Engineer: The target is an SMI1/KNR4 family protein from Gammaproteobacteria.

Target sequence: MKVLCEINNILELDDSSTVERLKKYIRLSDGQLNIEKNKEYCVYGILFRDNSPWFYLCLDEDDEYPTPYPTELFNIVDGRQSSFWRLSYASYPNGVVTSSIVFDEWSKDTSFYERLLDDDPEAIKLFRKYRSLMDKE

Starting nanobody: QVQLQESGGGLVQAGGSLRLSCAASGSIKHFEVMGWYRQAPGKEREFVAAITRYGLTNYRDSVKGRFTISRDNAKNTVYLQMNSLKPEDTAVYYCAADRHLSPSLEEYWGQGTQVTVSS

Modelled complex:
């Protein structure tokens, strides 16, 4: 799945209710995101958060984990789902329930994303493997 | 929990320079955004500058060209170099950070450092 970035500052969005919703997540940079306009990105998974899908993207070839970006910033240019994706439904200790579409090992392990952010070498190795495979689809 | 501590504030004459530091108690490598905010007495807190983990910077228009934000992941520190200071830059300056665009409001704030610019 590939998406084209059209907007990299949420304040450019026309829908005020969408802007208010996204401000909860994109506040410290005054709505500015590091994504590049008119650039295509590979989608490594989908997070369903706050009543909308968010795309897991890498902005740099050296990224060791993907970051979720709101779908309102993109157009879908390749809608084919990855063959590696699995549906995940997780309940967290803080009462948060999330749905996502990610690769198999991530879908089965509620700690996986946090281990990526904590520089777990095995988690990073696994993400790099799937990133390389998904980049070739 | 990561704690943020600002330093480098003080009294400076107009046209002078100061360098603020924000030291984190842990790794800043995975903070998506770090930035500086300021609050003058009787005013609302306002955005000054931000830097992403990819090095993209954004500035308030009134400080652009005078202030430079930078980030040193090895030292777990963010800097604000303030040049050509004006009396209107007088405020308490706060460091802030966001780890993952988190919906849980995983924002971290320092206690602030006073900057006073005399005319």
């Amino acid at each position: 799945m590939k998406v084209l970035c059209e907007i990299n500052n949420i304040l450019e969005l026309d829908d005020s209710s969408t802007v208010e919703r996204l401000k909860k997540y994109i506040r410290l940079s005054d709505g500015q995101l590091n994504i590049e306009k008119n650039k295509e990105y590979c989608v490594y998974g989908i997070l369903f958060r706050d009543n909308s899908p968010w795309f897991y993207l890498c902005l740099d070839e050296d990224d060791e984990y993907p970051t979720p970006y709101p779908t309102e910033l993109f157009n879908i240019v390749d809608g084919r789902q990855s063959s590696f994706w699995r549906l995940s439904y997780a309940s967290y200790p803080n009462g948060v329930v999330t749905s996502s579409i990610v690769f198999d090992e991530w879908s089965k392990d509620t700690s996986f994303y946090e281990r990526l952010l904590d520089d777990d070498p095995e988690a990073i190795k696994l993400f790099r493997k799937y990133r390389s495979l998904m980049d070739k689809e | 929990q990561v704690q943020l501590q600002e330093s480098g504030g003080g009294l400076v004459q107009a046209g002078g320079s100061l360098r603020l530091s924000c030291a984190a108690s842990g790794s800043i490598k995975h903070f998506e955004v770090m930035g500086w905010y300021r609050q003058a007495p009787g005013k609302e807190r306002e955005f000054v500058a931000a830097i992403t983990r990819y090095g993209l910077t954004n500035y308030r228009d009134s400080v652009k060209g005078r202030f430079t934000i930078s980030r040193d992941n090895a030292k777990n520190t963010v800097y604000l170099q303030m040049n050509s200071l004006k009396p209107e830059d007088t405020a308490v300056y706060y460091c802030a950070a966001d780890r993952h665009l988190s919906p849980s409001l995983e924002e971290y704030w320092g206690q602030g450092t006073q900057v006073t610019v005399s005319s």

Analyst: Every structure and outcome discussed here is a computed prediction, with no experimental measurement behind it.

Engineer: How does the first round go, with binder His30 to Tyr in CDR1 and Tyr54 to Trp in CDR2?

Analyst: It scores below the starting design. His30 originally hydrogen-bonds to target Tyr65 and Asp119, and Tyr54 to target Asp63. Larger rings may disturb those bonds, but the variant cannot be placed reliably.

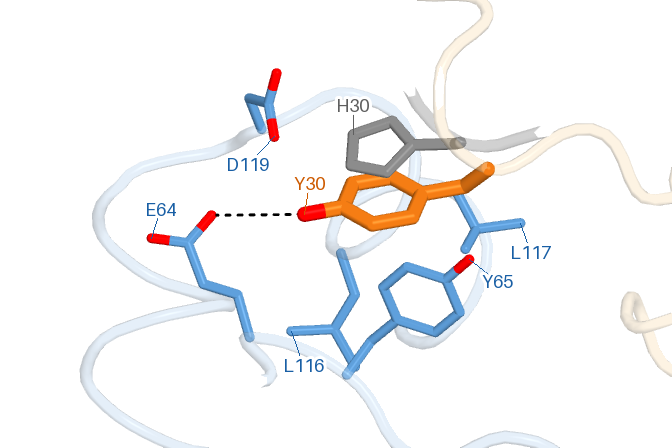
His30 to Tyr near target Tyr65, Leu117 and Asp119, with the old side chain gray, the new one orange and target residues blue. Each close-up shows one of several predicted models, with close polar atoms joined by dashes; some don't hold up in repeat predictions, and the text doesn't count them.

Engineer: What about Glu32 to Arg in CDR1 with Ala50 to Ile in CDR2?

Analyst: That scores below the start, which remains the current lead. Glu32 hydrogen-bonds to target Thr67, while Ala50 grazes target Leu28 and Ser29. Charge reversal or crowding could be responsible, though the new arrangement is uncertain.

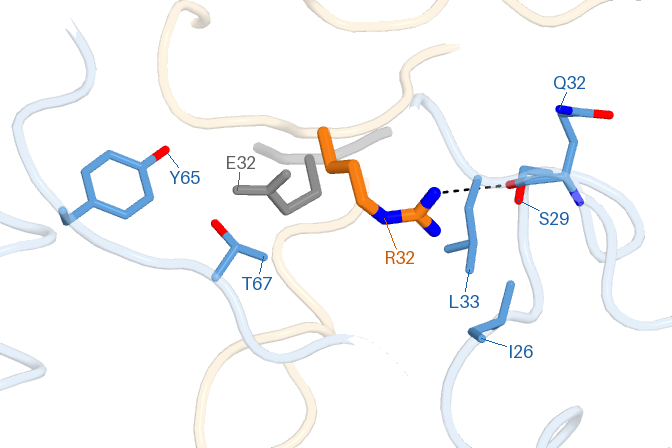
Glu32 to Arg, with target Tyr65 and Thr67.

Engineer: And Arg53 to Tyr in CDR2, with Pro103 to Ile in CDR3?

Analyst: The pair scores below the lead. Arg53 forms a salt bridge with target Asp63 and hydrogen-bonds to target Tyr65 and Thr67; Pro103 rests against target Tyr25. Tyrosine cannot supply that positive charge, and no dependable pose emerges.

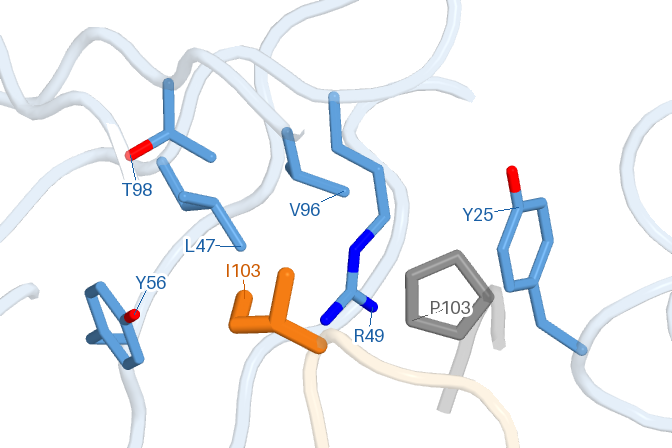
Pro103 to Ile, overlaid on the earlier pose near target Tyr25 and Arg49.

Engineer: Suppose those substitutions are Arg53 to Trp and Pro103 to Glu?

Analyst: Again it scores below the lead, with its placement unresolved. Both the charge facing target Asp63 and proline's backbone rigidity are removed, so either might matter.

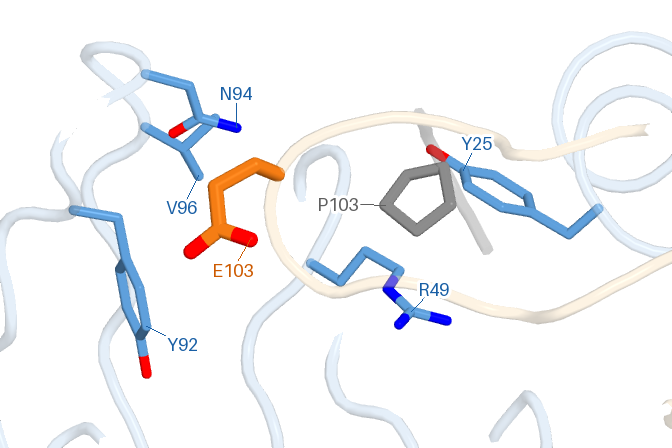
Pro103 to Glu, with target Arg49, Tyr92 and Val96.

Engineer: How about Arg53 to Phe with Ala96 to Tyr in CDR3?

Analyst: This variant scores below the lead. Phe53 finds no lasting partner, and where Ala96 sits against target Leu28, Tyr96 only brushes target Arg27. The binder shifts, and new CDR3 hydrogen bonds to target Arg49 and Glu114 apparently fail to compensate.

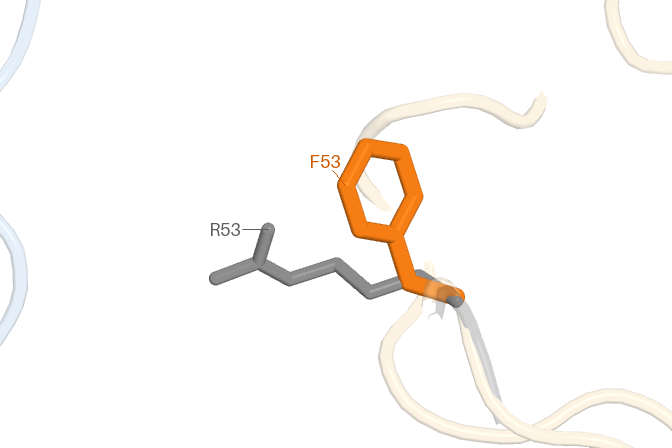
Arg53 to Phe, with the old binder overlaid on the new pose.

Engineer: What do Thr52 to Gln and Asn58 to Leu do in CDR2?

Analyst: They score about level with the lead and are not kept. Position 52 exchanges contact with target Asn34 for packing against target Leu28 and a hydrogen bond to the target's Gln32 backbone. Leu58 loses asparagine's bond to the target's Ser29 backbone but lies against Ser29 and Asp30. The trades seem to cancel.

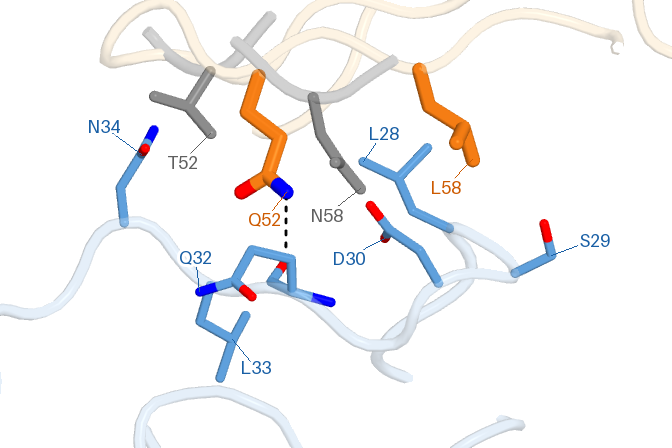
Thr52 to Gln and Asn58 to Leu beside target Leu28, Ser29, Asp30 and Gln32.

Engineer: What happens with Arg53 to Gln plus Leu101 to His in CDR3?

Analyst: The result scores below the lead. Leu101 lies against target Tyr69, and its backbone bonds to target Arg49. A more polar histidine may suit that spot less, and glutamine lacks arginine's charge, but there is no trustworthy pose to check.

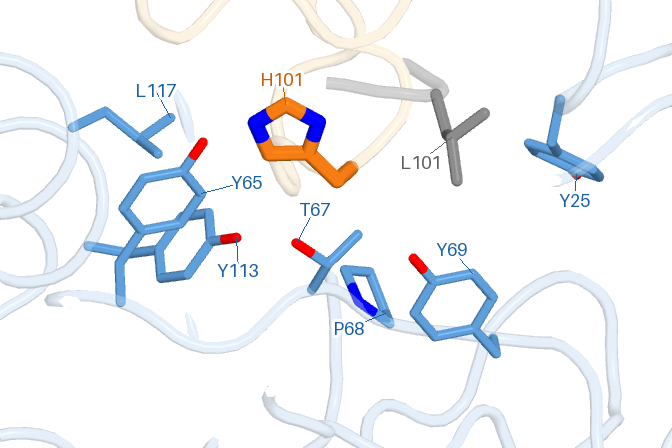
Leu101 to His, with target Pro68, Tyr69 and Tyr113.

Engineer: And Val33 to Ser in CDR1, together with Arg53 to Val?

Analyst: It too scores below the lead. Val33 nestles against target Leu28 and Ser29. Serine offers less nonpolar surface, and valine at 53 cannot form a salt bridge, although the resulting contacts are unclear.

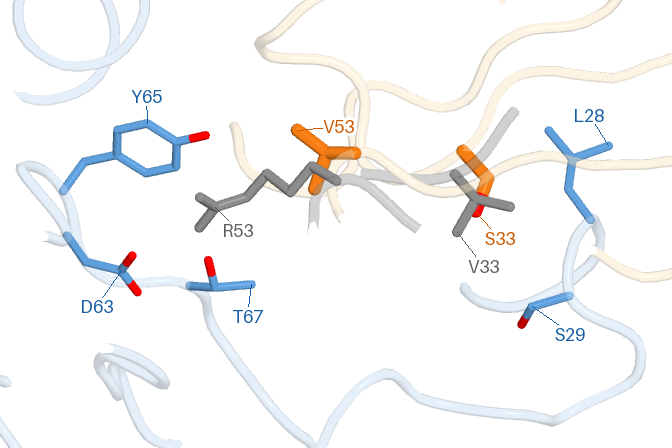
Val33 to Ser and Arg53 to Val, with target Leu28, Ser29 and Asp63.

Engineer: How do Asp98 to Tyr and Ser102 to Ala fare in CDR3?

Analyst: They score far above the start, and both enter the current lead. The old residues only skim the target around Tyr25. Now Tyr98 packs against target Arg27 and Ala102 against target Tyr113, while binder Phe47 and Asn58 gain contacts with target Ser29. Less polar side chains plausibly let the loop settle closer, though neither earns the credit alone.

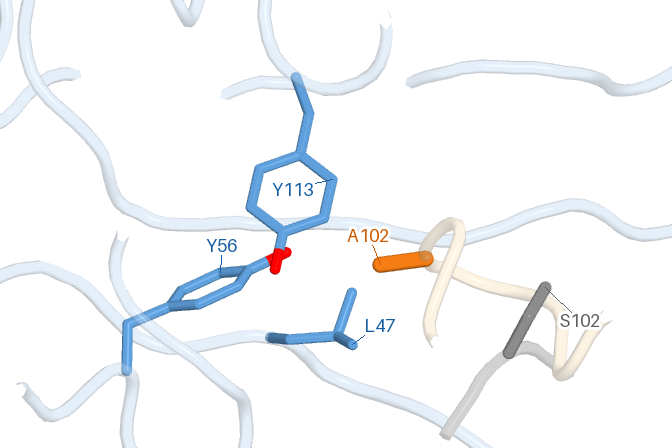
Ser102 to Ala near target Leu47, Tyr56 and Tyr113, with the old binder overlaid on the new pose.

Engineer: From there, what about Arg53 to Ala with Glu107 to Tyr in CDR3?

Analyst: That scores far below the new lead. Ala53 loses arginine's links to target Asp63, Tyr65 and Thr67. Tyr107 hydrogen-bonds to target Arg27, where glutamate forms a salt bridge. Giving up charge pairing in both loops is the likely cost.

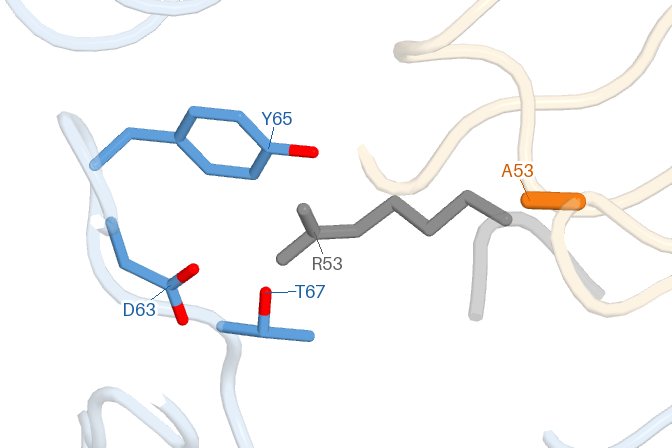
Arg53 to Ala, with target Asp63, Tyr65 and Thr67.

Engineer: What comes of Asn58 to Asp and Pro103 to Glu?

Analyst: This design scores above the lead and replaces it. Asp58 retains hydrogen bonding to target Ser29 and Asp30 and adds packing against target Leu28, despite Asp30's like charge. Glu103 keeps proline's contacts with target Tyr92 and Val96, while backbone bonding to target Arg49 passes from position 103 to binder Leu101 and Ala102. That rearrangement may help, but the substitutions' effects are not separated.

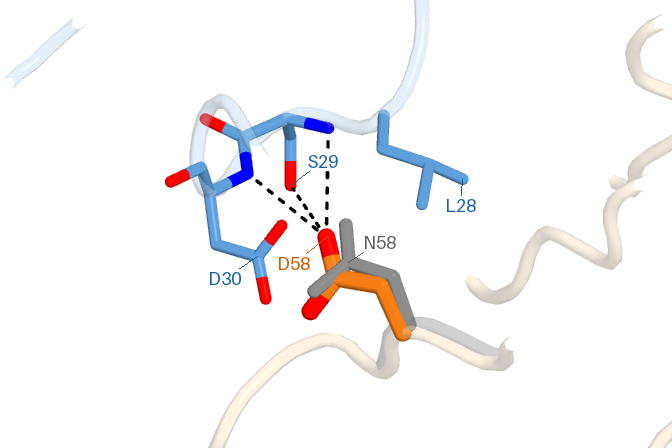
Asn58 to Asp beside target Leu28, Ser29 and Asp30.

Engineer: What if Ala102 to Ser and Glu103 to Pro restore the original residues there?

Analyst: The variant scores far below the current lead. Ser102 keeps the backbone bond to target Arg49, but position 103 moves from target Tyr92 and Val96 to Leu47 and Tyr113. Binder Arg99 also loses its salt bridge to target Glu114, suggesting a less favorable seating of CDR3.

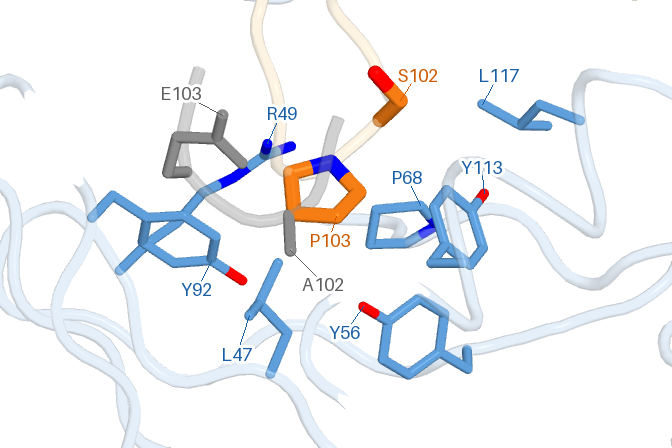
Ala102 to Ser and Glu103 to Pro, with target Leu47, Arg49, Tyr92 and Tyr113.

Engineer: How about Tyr54 to Asp, with His100 to Trp in CDR3?

Analyst: Together they score below the lead. Tyr54 spans target Asn34, Leu59, Asp60 and Asp63, whereas aspartate reaches only Asn34 and may be repelled by that acidic patch. Trp100 keeps histidine's contact with target Tyr25 but loses target Thr67 and Pro68.

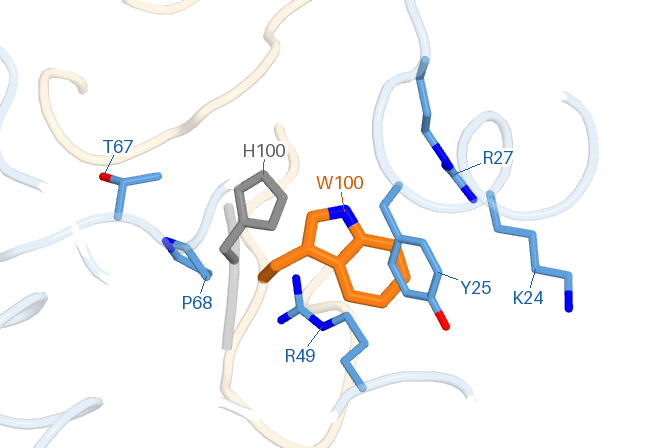
His100 to Trp, with target Tyr25, Thr67 and Pro68.

Engineer: And His30 to Phe with Arg99 to Trp in CDR3?

Analyst: This round scores roughly even with the lead, which stays. Phe30 preserves packing against target Tyr65 and Leu117 and adds target Asp119. Trp99 gives up salt bridges to target Glu114 and Asp118 to lie against Leu117. Added nonpolar contact may offset the lost charge pairs.

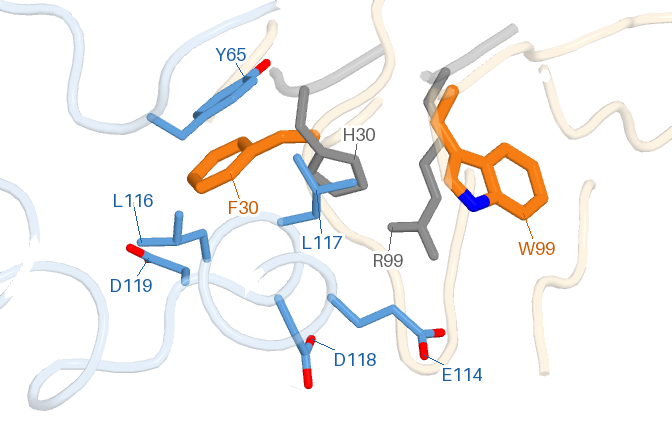
His30 to Phe and Arg99 to Trp around target Tyr65, Glu114, Leu117 and Asp118.

Engineer: What about His30 to Met and Arg53 to His?

Analyst: They score on a par with the lead and are not carried forward. Met30 still touches target Leu117 but loses target Tyr65, and His53 holds neither target Asp63 nor Tyr65. The contacts do not explain why these losses are tolerated.

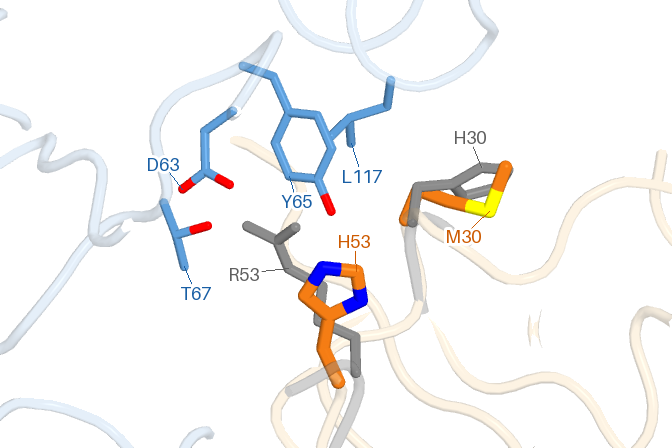
His30 to Met and Arg53 to His, with target Asp63, Tyr65 and Leu117.

Engineer: How does His30 to Leu do alongside Tyr54 to Trp?

Analyst: It scores below the lead. Leu30 retains only packing against target Leu117, without histidine's hydrogen bonds. Trp54 bonds to target Asp60 instead of Asp63, and binder Lys29 loses its salt bridge to target Glu64. Any of these could contribute.

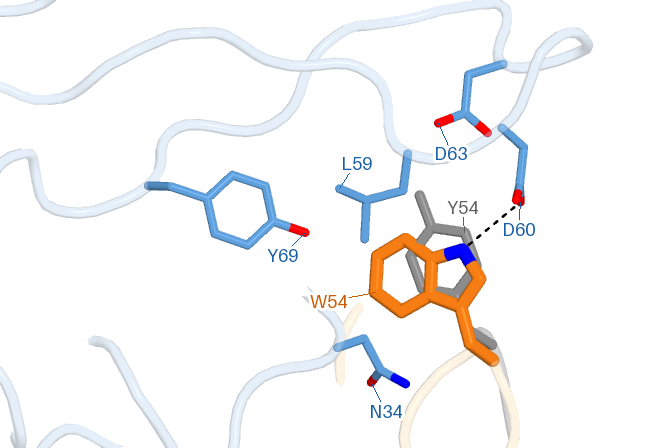
Tyr54 to Trp near target Asn34, Leu59, Asp60 and Asp63.

Engineer: And Glu32 to Thr with Arg99 to Trp?

Analyst: That combination scores far below the lead. Glu32 hydrogen-bonds to target Tyr65 and Thr67, while the shorter threonine scarcely reaches Thr67. Trp99 again trades its salt bridges for target Leu117. Since Trp99 is tolerated alongside Phe30, suspicion falls on Thr32, though it never appears alone.

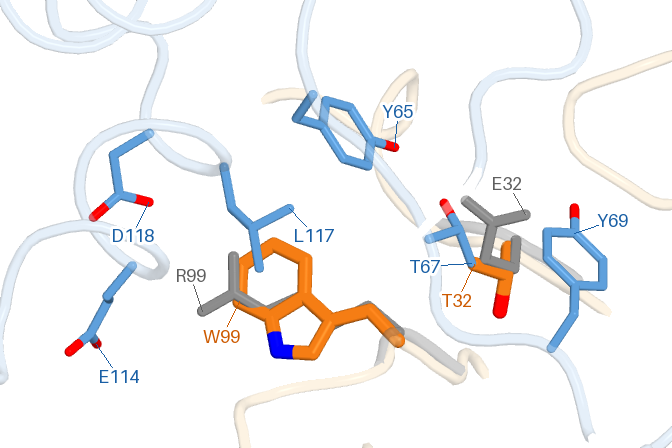
Glu32 to Thr and Arg99 to Trp, with target Tyr65, Thr67, Glu114 and Leu117.

Engineer: Which design is best overall?

Analyst: The one carrying Asn58 to Asp, Asp98 to Tyr, Ser102 to Ala and Pro103 to Glu. It scores far above the start, with a confidently predicted interface.

Final sequence: QVQLQESGGGLVQAGGSLRLSCAASGSIKHFEVMGWYRQAPGKEREFVAAITRYGLTDYRDSVKGRFTISRDNAKNTVYLQMNSLKPEDTAVYYCAAYRHLAESLEEYWGQGTQVTVSS

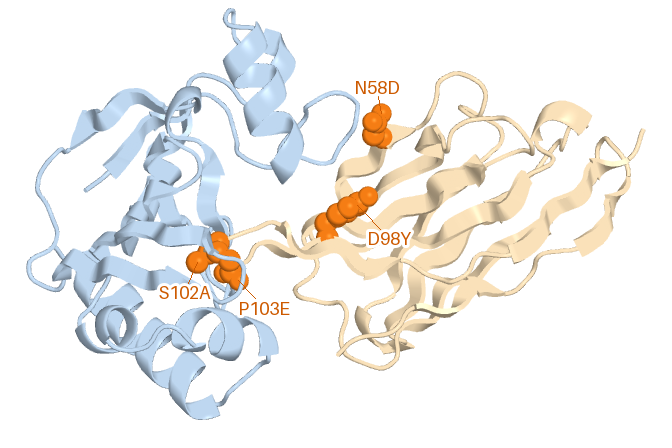
The final complex, with the target pale blue, the binder pale orange and the substituted side chains as orange spheres.

Engineer: So what does this target want from a binder?

Analyst: The predictions favor a CDR3 with aromatic Tyr98 against target Arg27, small Ala102 with its backbone bonded to target Arg49, and Glu103 against target Tyr92 and Val96. In CDR2, they favor hydrogen-bonding Asp58 beside target Ser29. These gains come in pairs, so individual contributions remain uncertain.

They also favor keeping a long hydrogen-bond acceptor, Glu32, near target Tyr65 and Thr67, with positive Arg53 and the hydroxyl-bearing ring of Tyr54 facing target Asp63. Binder positions 30 and 99 can accept aromatic residues together near target Leu117. The changes to avoid appear to be shortening Glu32 or reversing its charge, replacing Tyr54 with Asp or Trp, and restoring Ser102 with Pro103. Replacing Arg53 is also risky, as only histidine, paired with Met30, holds level.